Successive substitutions in a helical minibinder against a rubredoxin

The target was a protein annotated as a rubredoxin, from Arcobacteraceae; the chain shown may be only one domain of it.

Target sequence: MLDFILIDVREMMEYKMSHIVGTDAIVPTSNFYAEIEKFNDKKEEPIIVYCLSGSRSYQVQHAMKSLGFKQVGNLQYGTMSFSGKTEQG

The structures and the verdicts on binding given here were all computed by models, and none was measured in an experiment. The site combined helical residues (M13, E14, K16, M17, F32, Y33, S55, R56, Q59, V60, A63 and M80) with loop residues (R10, E11, S18, T29, S30, C51 to G54, Q88 and G89). It therefore offered greasy patches around M13, M17 and F32 beside charged groups at E11, E14, K16 and R56.

The binder was a minibinder of 64 residues, whose helices 1 and 2 both faced the target.

Starting binder: NMTREERLQKALKELLIKAEPFYGSQFSELVKASEKDREEVNKKFAKGMEELEEQFEELYKLLQ

Folding the sequences together gives this model.
């Protein structure tokens, strides 16, 4: 499966400084429940979440599963160890 | 000697690393909260971020 939704769950400050090329959305943990409602029609879709170290996104992964999301992966080690392309802004 | 841009980038990185434990602990509280308490917990999370967000935006504008 190559088609998944990539979500940055860090704060906007972090996203602006650097984020993974191909990020489809930002869902900051500081406003998680309001922001995640935008994905209520995507609960069957494969989703990968990421943060700085993987710690926040691990918690998000579990919170999303509790909300009924069926396929939520977590980027192990977050952006700290990500070797692919990133962009600013 | 680091350039001005390098110093600004370093300052921004340090600010965000310093904030990491705060983000994690506050999200944990948000997830633990009952649905009725969620907005209050969220408001406290946002208020705790105010100074950090202000410092970040001031530095970030200098990189534009």
């Amino acid at each position: 499966m190559l088609d998944f939704i990539l979500i940055d769950v860090r704060e906007m400050m972090e996203y602006k400084m650097s984020h993974i090329v191909g990020t489809d959305a930002i869902v900051p943990t500081s406003n998680f429940y309001a922001e995640i409602e935008k994905f209520n029609d995507k609960k069957e879709e494969p989703i990968i979440v990421y943060c700085l170290s993987g710690s926040r996104s691990y918690q998000v992964q579990h919170a999303m599963k509790s909300l009924g999301f069926k396929q939520v992966g977590n980027l192990q080690y977050g952006t700290m160890s990500f070797s692919g392309k990133t962009e600013q802004g | 000697n680091m350039t001005r841009e390098e110093r600004l980038q370093k300052a921004l990185k340090e600010l965000l690393i310093k904030a990491e434990p705060f983000y994690g602990s506050q999200f944990s509280e948000l997830v633990k909260a009952s649905e009725k308490d969620r907005e209050e917990v969220n408001k406290k999370f946002a208020k705790g971020m105010e100074e950090l967000e202000e410092q970040f935006e001031e530095l970030y504008k200098l990189l534009q």

In helix 1 of the starting model, L12 lay against M17, L16 against E14, and Y23 against E11, M13, E14 and R56. E20 formed a salt bridge with R56 and touched L52, although it also sat near the like-charged E14. F27 filled a pocket of T29, F32, Q59 and V60, and L30 met Y33. In helix 2, R38 met Y33, the side chain of N42 hydrogen-bonded to the backbone of S30, F45 covered T29 and S30, and M49 touched E11 and S30. L52, E53 and F56 reached M13, and Y60 reached K16. Each step below was compared with the incumbent, the best design up to that point.

The step at the end of helix 2 combined E53G and Y60W. With both in place, the target was predicted to be engaged about as well as by the incumbent, which was retained. Binder E53 had rested on target M13, and G53 hardly reached it. Y60 had rested on K16, whereas W60 lay on M17. One aromatic ring replaced another at position 60, which may be why the loss at 53 cost so little.

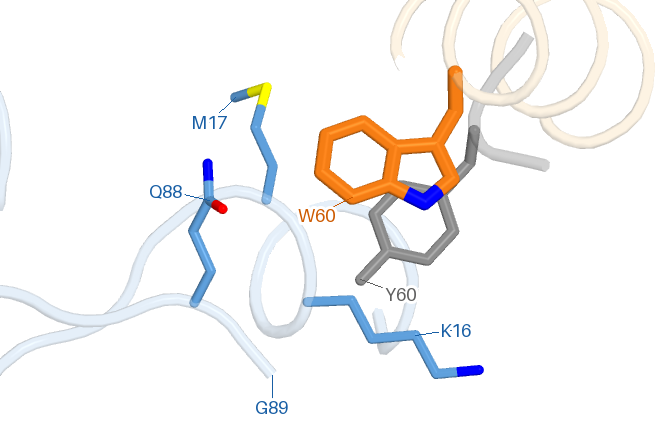
Close-up of Y60W near target residues K16, M17, Q88 and G89, with the old side chain in gray, the new one in orange and the target in blue. Throughout, dashed lines are the polar contacts of just the one model drawn; some don't hold up in repeat predictions, and the text doesn't count them.

Early in helix 1, Q9W was tried alone. Applied to this binder, it was predicted to be neutral for binding the target, and the incumbent stood. Q9 had made only slight contact with M17 and Q88; W9 covered both, and neighbouring K13 also came to lie on M17. The larger contact brought no predicted gain, and the contacts do not explain why.

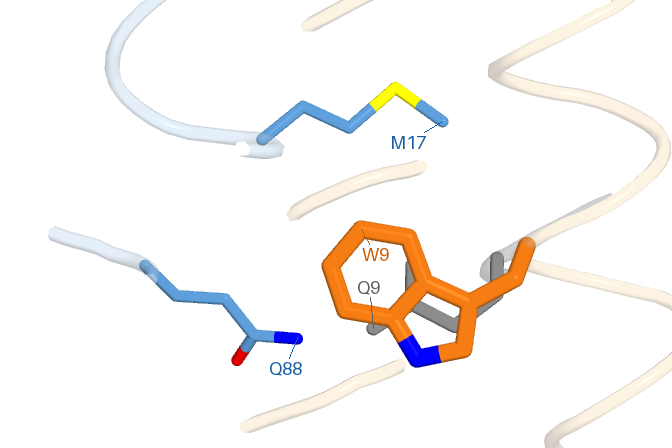
Close-up of Q9W near target residues M17 and Q88.

Another step joined L16H in helix 1 with R38L and N42L in helix 2. Here the three together were predicted to lower binding by a large margin, so the incumbent was kept. L16 had touched E14, R38 had touched Y33, and N42 had hydrogen-bonded to the backbone of S30. No reliable placement was predicted for the variant, so its new contacts are unknown. Leucine at 42 cannot make a side-chain hydrogen bond, which may have contributed, but the three effects cannot be separated.

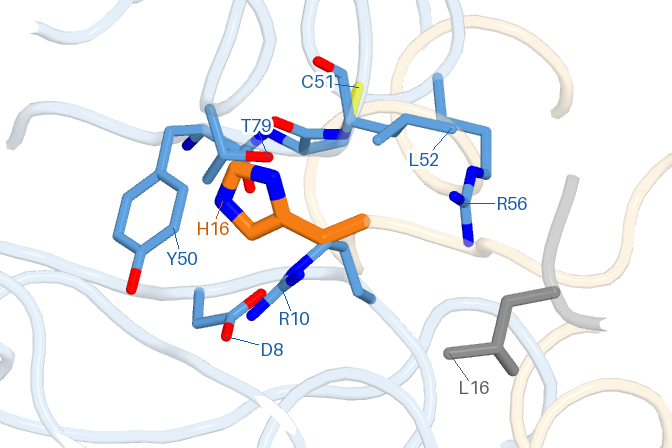
Close-up of L16H, laid onto the earlier design's pose, near target residues D8, R10, Y50, C51, L52, R56 and T79.

E53P and F56M were then introduced together in helix 2. Once this variant was considered, binding was expected to decrease greatly relative to the incumbent, which remained in place. Both original residues had rested on M13, and the model gave no dependable arrangement for their replacements. Proline tends to disrupt a helix, a likely reason for the fall, though the loss of the F56 ring could also have mattered.

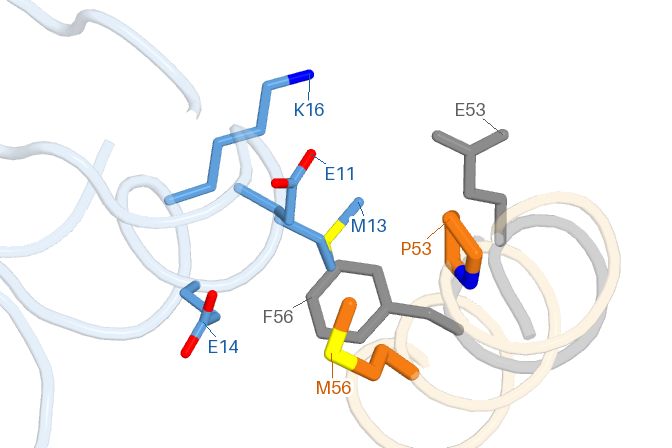
Close-up of F56M and E53P near target residues E11, M13, E14 and K16.

R38A, F45M and F56V, all in helix 2, formed the following step. With the three in place, the target was predicted to be engaged far worse than by the incumbent, which was not replaced. R38 had met Y33, F45 had covered T29 and S30, and F56 had covered M13. The variant's pose was too uncertain to read. All three side chains became smaller or lost an aromatic ring, so a thinner interface is a plausible cause, with no one substitution singled out.

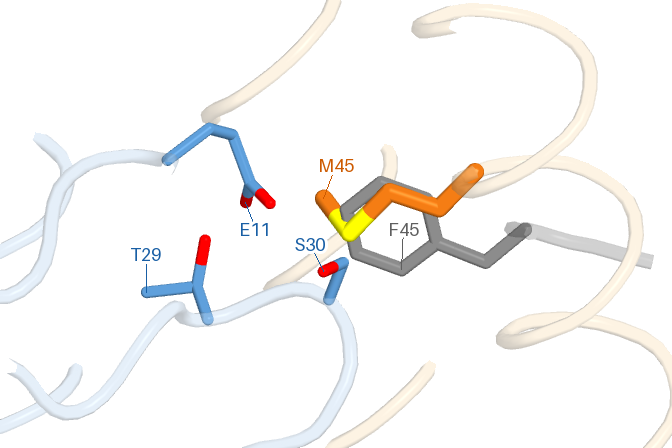
Close-up of F45M near target residues E11, T29 and S30.

Helix 1 next received E20D and L30E. Applied to this binder, the pair was predicted to be strongly detrimental to binding the target, and the incumbent carried on. E20 had bridged to R56 and touched L52, while L30 had lain on Y33. No trustworthy pose emerged. Aspartate keeps the charge on a shorter side chain, and glutamate puts a charge where a greasy residue had met an aromatic ring; either change may have done the harm.

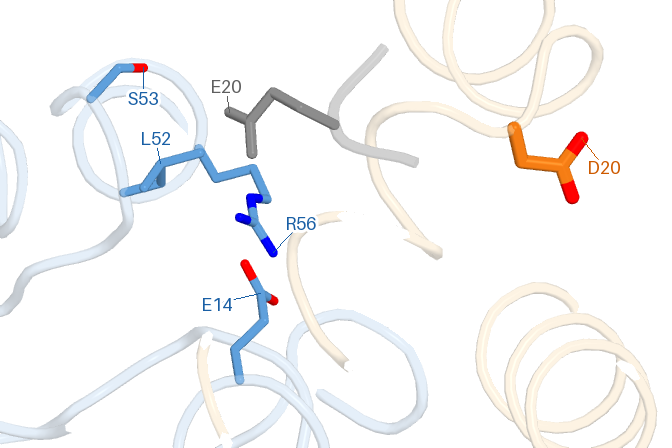
Close-up of E20D, laid onto the earlier design's pose, near target residues E14, L52, S53 and R56.

M49L was tested alone in helix 2. Here it was predicted to lower binding, and the incumbent held its place. M49 had lain on E11 and S30; L49 only grazed S30, and N42 also lost its hydrogen bond to the S30 backbone. Leucine's shorter, branched side chain probably covered this loop edge less well than methionine's.

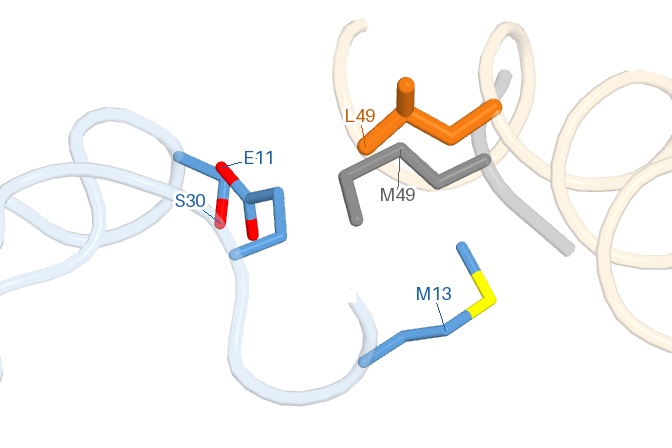
Close-up of M49L near target residues E11, M13 and S30.

E20F in helix 1 was combined with F45Q and E57Q in helix 2. Once the variant was considered, binding was expected to decrease relative to the incumbent, which went forward unchanged. The step removed the acid that had paired with R56, the ring that had covered T29 and S30, and an acid that had only skimmed K16. The new placement could not be trusted. Losing the charge opposite R56 may have hurt, but F45Q is an equally possible culprit.

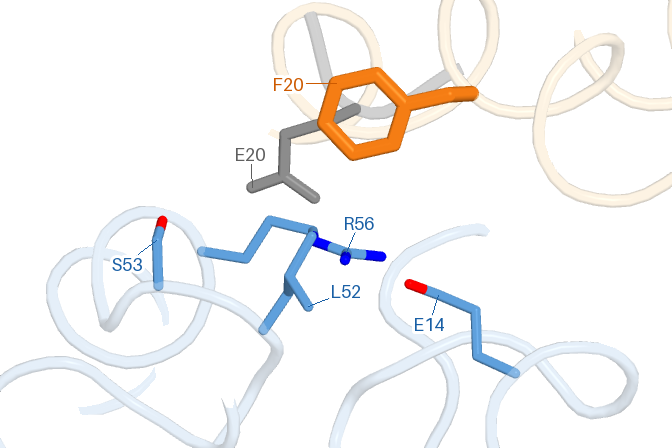
Close-up of E20F near target residues E14, L52, S53 and R56.

F27I, F56V and E57D were made together. With them in place, the target was predicted to be engaged worse than by the incumbent, which was retained. F27 had filled the pocket of T29, F32, Q59 and V60, F56 had covered M13, and E57 had made slight contact with K16. The model did not settle on a clear arrangement. Two aromatic rings gave way to smaller aliphatic groups, which probably left hydrophobic surface less well covered, though the shares are unknown.

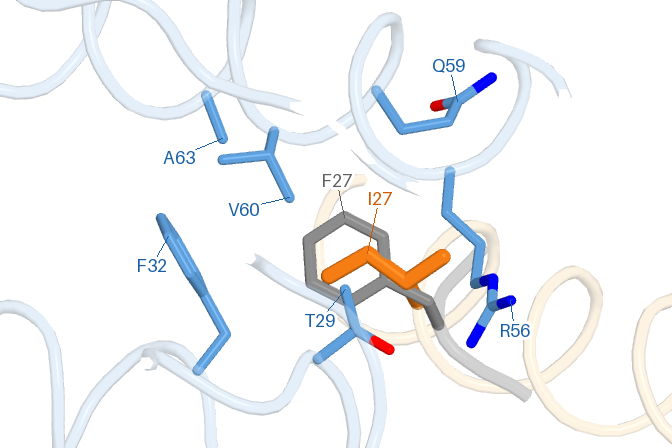
Close-up of F27I near target residues T29, F32, R56, Q59, V60 and A63.

Q9L in helix 1 was paired with F45L in helix 2. Applied to this binder, the pair was predicted to be detrimental to binding the target, and the incumbent was unaltered. Q9 had touched M17 and Q88 only lightly, whereas F45 had lain on T29 and S30. The resulting pose was unclear. Loss of the ring at 45 is a reasonable suspect, but the pairing leaves this unproven.

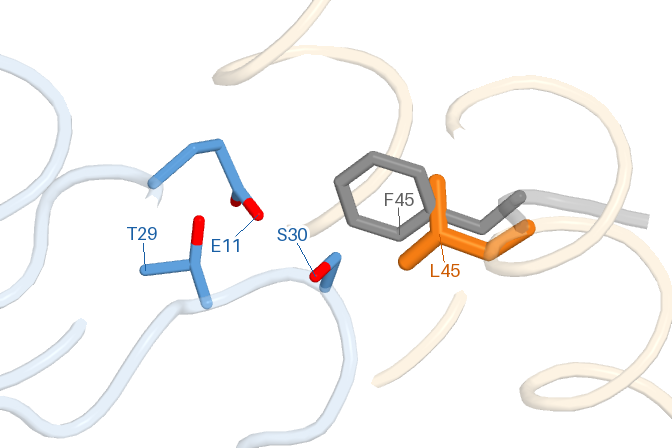
Close-up of F45L near target residues E11, T29 and S30.

Q9E and Y60H came next, one near the start of helix 1 and the other near the end of helix 2. Here the pair was predicted to raise binding, and the variant became the incumbent. E9 had no steady contact with the target, while H60 lay on M17 where Y60 had met K16. Elsewhere, I17 reached M80 and F27 reached A63, E20 moved out of E14's reach, and contacts from Y23 to M13 and from N42 to S30 were lost. Relief of the E20 to E14 repulsion may have helped, but neither substitution can claim the gain.

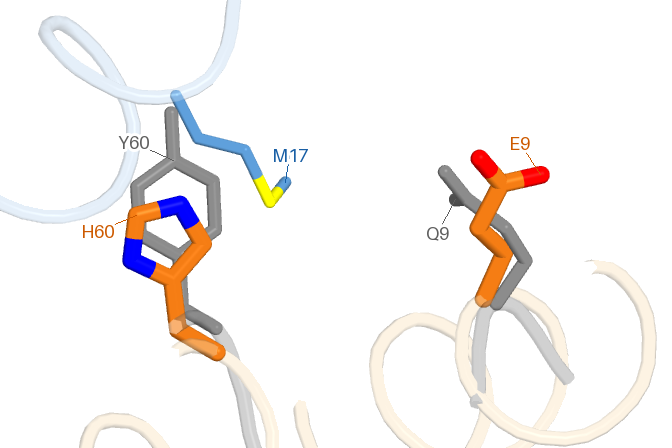
Close-up of Y60H and Q9E near target residue M17, with the old binder laid onto the new pose.

On this new incumbent, L12K was introduced alone in helix 1. Once it was considered, binding was expected to increase greatly relative to the incumbent, and the variant took its place. K12 still lay on M17, as L12 had. Y23 and F56 gained E14, and Q26 gained S30, while F27 lost A63 and F45 lost both T29 and S30. Lysine's long carbon chain can cover a methionine while its charge stays in water, a possible advantage, though the contacts do not fully account for so large a gain.

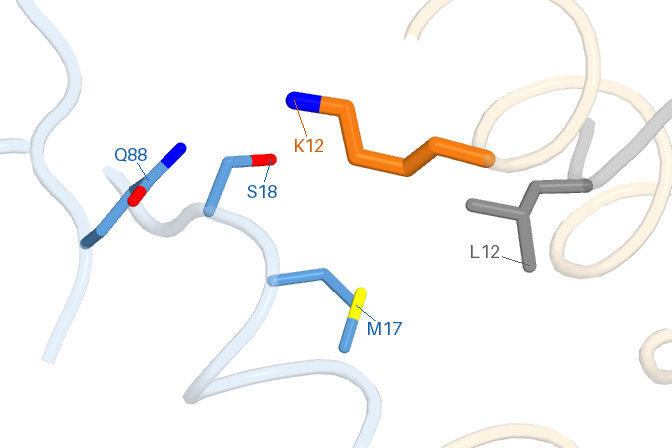
Close-up of L12K near target residues M17, S18 and Q88.

F45Y, M49E and H60Y were then made together in helix 2, the last restoring the starting residue. With all three in place, the target was predicted to be engaged better than by the incumbent, and the variant was carried forward. Position 45 had no steady contact before or after. M49 had lain on E11, while E49 only brushed S30. H60 had met M13 and M17, and Y60 met both as well as K16. The side chain of K12 now hydrogen-bonded to the backbone of M17, and the backbone of G24 to Q59. The broader contact of Y60 may have contributed, but the gain belongs to the set.

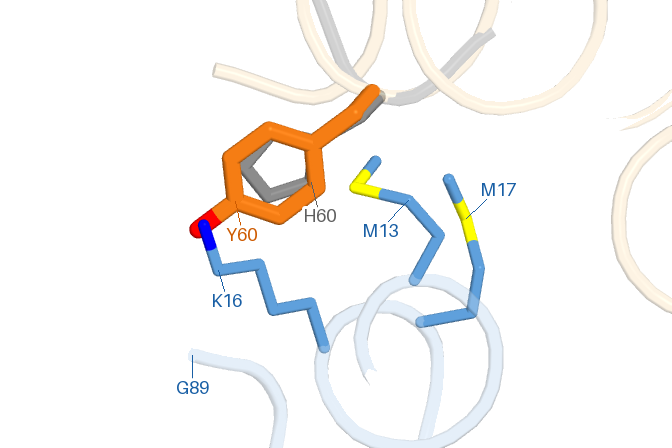
Close-up of H60Y near target residues M13, K16, M17 and G89.

F27L and R38D were applied to this incumbent. Applied to this binder, they were predicted to be strongly detrimental to binding the target, and the incumbent was kept. F27 had filled the pocket of T29, F32, Q59, V60 and A63, and R38 had met Y33. No firm pose was obtained. One substitution removed a ring from a greasy pocket and the other reversed a charge; either could have been costly.

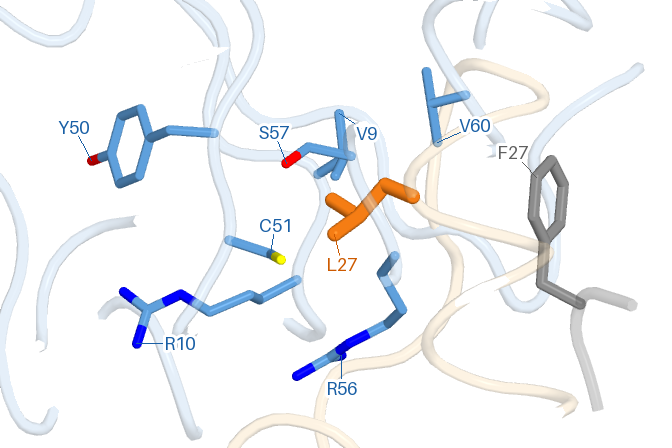
Close-up of F27L, laid onto the earlier design's pose, near target residues V9, R10, Y50, C51, R56, S57 and V60.

A19S and E20R in helix 1 were joined by L59K in helix 2. Here the three were predicted to lower binding by a large margin, so the incumbent stood. S19 grazed E14 just as A19 had. E20 had bridged to R56 and hydrogen-bonded to S53; R20 kept only its contact with L52. K59 merely skimmed M17, which L59 had covered. Placing arginine opposite R56 swaps attraction for repulsion, a probable main cause, though L59K may have added to it.

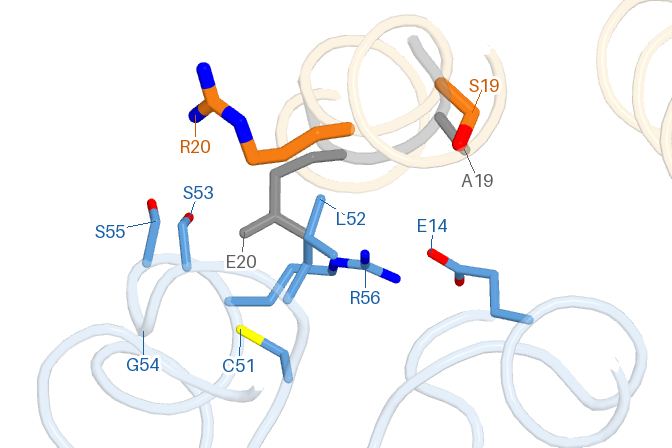
Close-up of E20R and A19S near target residues E14, C51, L52, S53, G54, S55 and R56.

R38Y, E57M and Y60E were combined in helix 2. Once the variant was considered, binding was expected to decrease greatly relative to the incumbent, which was not displaced. Y38 still met Y33 and M57 still met M13, but E60 kept only M17, losing M13 and K16. The binder also shifted, and contacts made by L16, E20 and G24 disappeared. Exchanging a ring for a charged side chain beside two methionines may explain part of the loss.

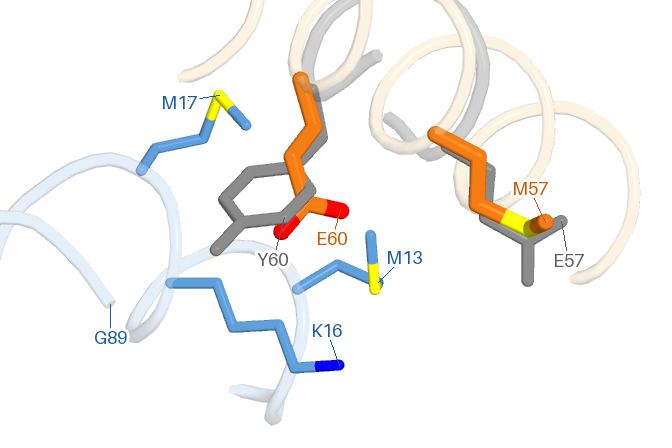
Close-up of Y60E and E57M near target residues M13, K16, M17 and G89.

Q26M was tried alone in helix 1. With it in place, the target was predicted to be engaged about as well as by the incumbent, which was retained. M26 rested on S30 as Q26 had, although Y23 lost E14 and N42 lost its hydrogen bond to the S30 backbone. The preserved contact with S30 may have offset those losses.

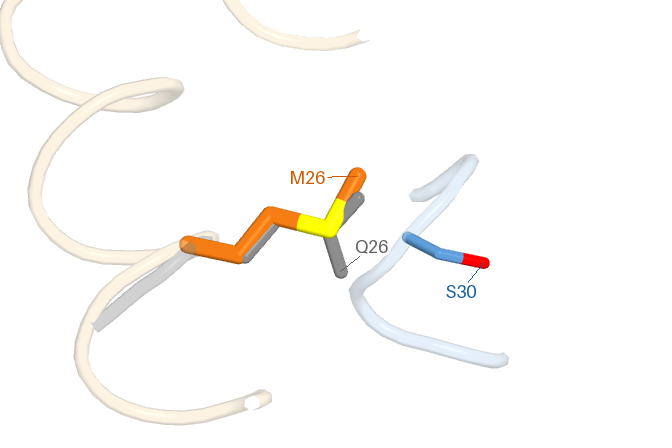
Close-up of Q26M near target residue S30.

K12Y revisited helix 1, again alone. Applied to this binder, it was predicted to be detrimental to binding the target, and the incumbent remained. Y12 still lay on M17 but lacked the side-chain hydrogen bond that K12 had made to the M17 backbone. L16 and F56 also lost M17, and Y23 lost E14. A bulky ring probably fitted this spot less well than a slender, charged chain.

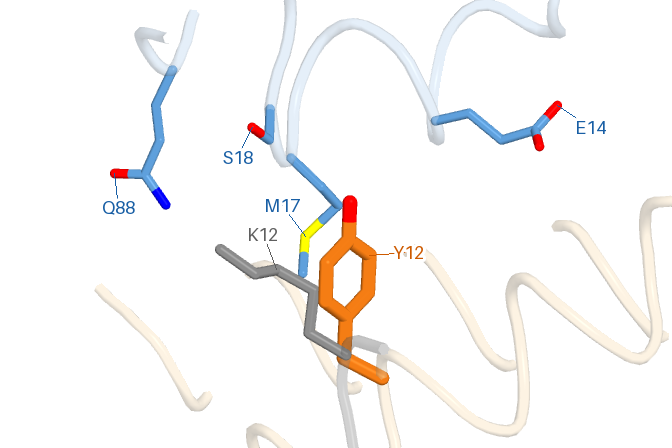
Close-up of K12Y near target residues E14, M17, S18 and Q88.

E53Y was placed alone in helix 2. Here it was predicted to keep binding steady, and the incumbent was unchanged. E53 had made no steady contact, whereas Y53 lay on M13; in exchange, E57 lost its own contact with M13. One contact with the same methionine seems to have replaced another.

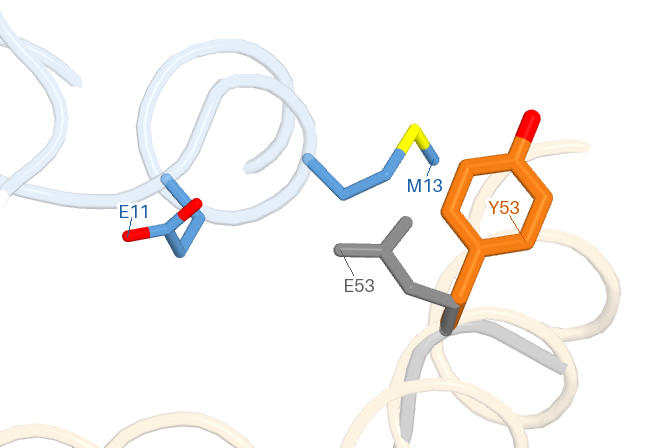
Close-up of E53Y near target residues E11 and M13.

The best design overall was thus the one reached with F45Y, M49E and H60Y. It differed from the starting binder by Q9E, L12K, F45Y and M49E, and was predicted to bind far better.

Final binder: NMTREERLEKAKKELLIKAEPFYGSQFSELVKASEKDREEVNKKYAKGEEELEEQFEELYKLLQ

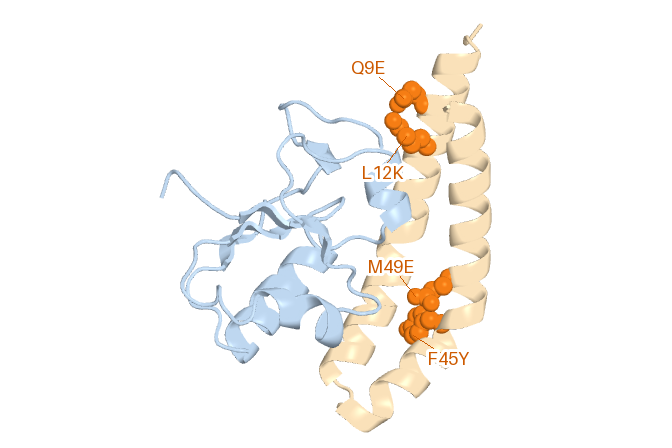
The whole final complex, with the target in pale blue, the binder in pale orange and the side chains that differ from the start shown as orange spheres.

For this target, the predictions favored a binder whose helix 1 carried a lysine at 12, close to M17. This was the clearest lesson, since leucine and tyrosine were each compared with lysine there in isolation and both ranked lower. They also favored a glutamate at 20 facing R56 and S53: aspartate, phenylalanine and arginine all appeared in variants that fell, though never alone. A phenylalanine at 27 suited the pocket of T29, F32, Q59, V60 and A63, and isoleucine and leucine there likewise belonged only to weaker combinations.

On helix 2, the predictions favored an aromatic residue at 56 over M13, E14 and M17, and a tyrosine at 60 near M13, K16 and M17. Tryptophan at 60 was tolerated beside E53G, histidine appeared in an improved pair, and glutamate appeared in a much weaker set. Arginine at 38 and asparagine at 42 were best left alone, on evidence that was always mixed with other changes. Position 45 favored an aromatic residue, even though its contact was lost along the way. At 49, leucine was worse than methionine in the starting context, while glutamate was accepted later as part of an improved set.

Positions 9, 26 and 53 were more forgiving, and extra contact there brought no predicted gain by itself. The predictions advised against proline at 53, a reversed charge opposite R56, and the replacement of buried rings by small aliphatic groups, with the caution that each of these was tested only in company.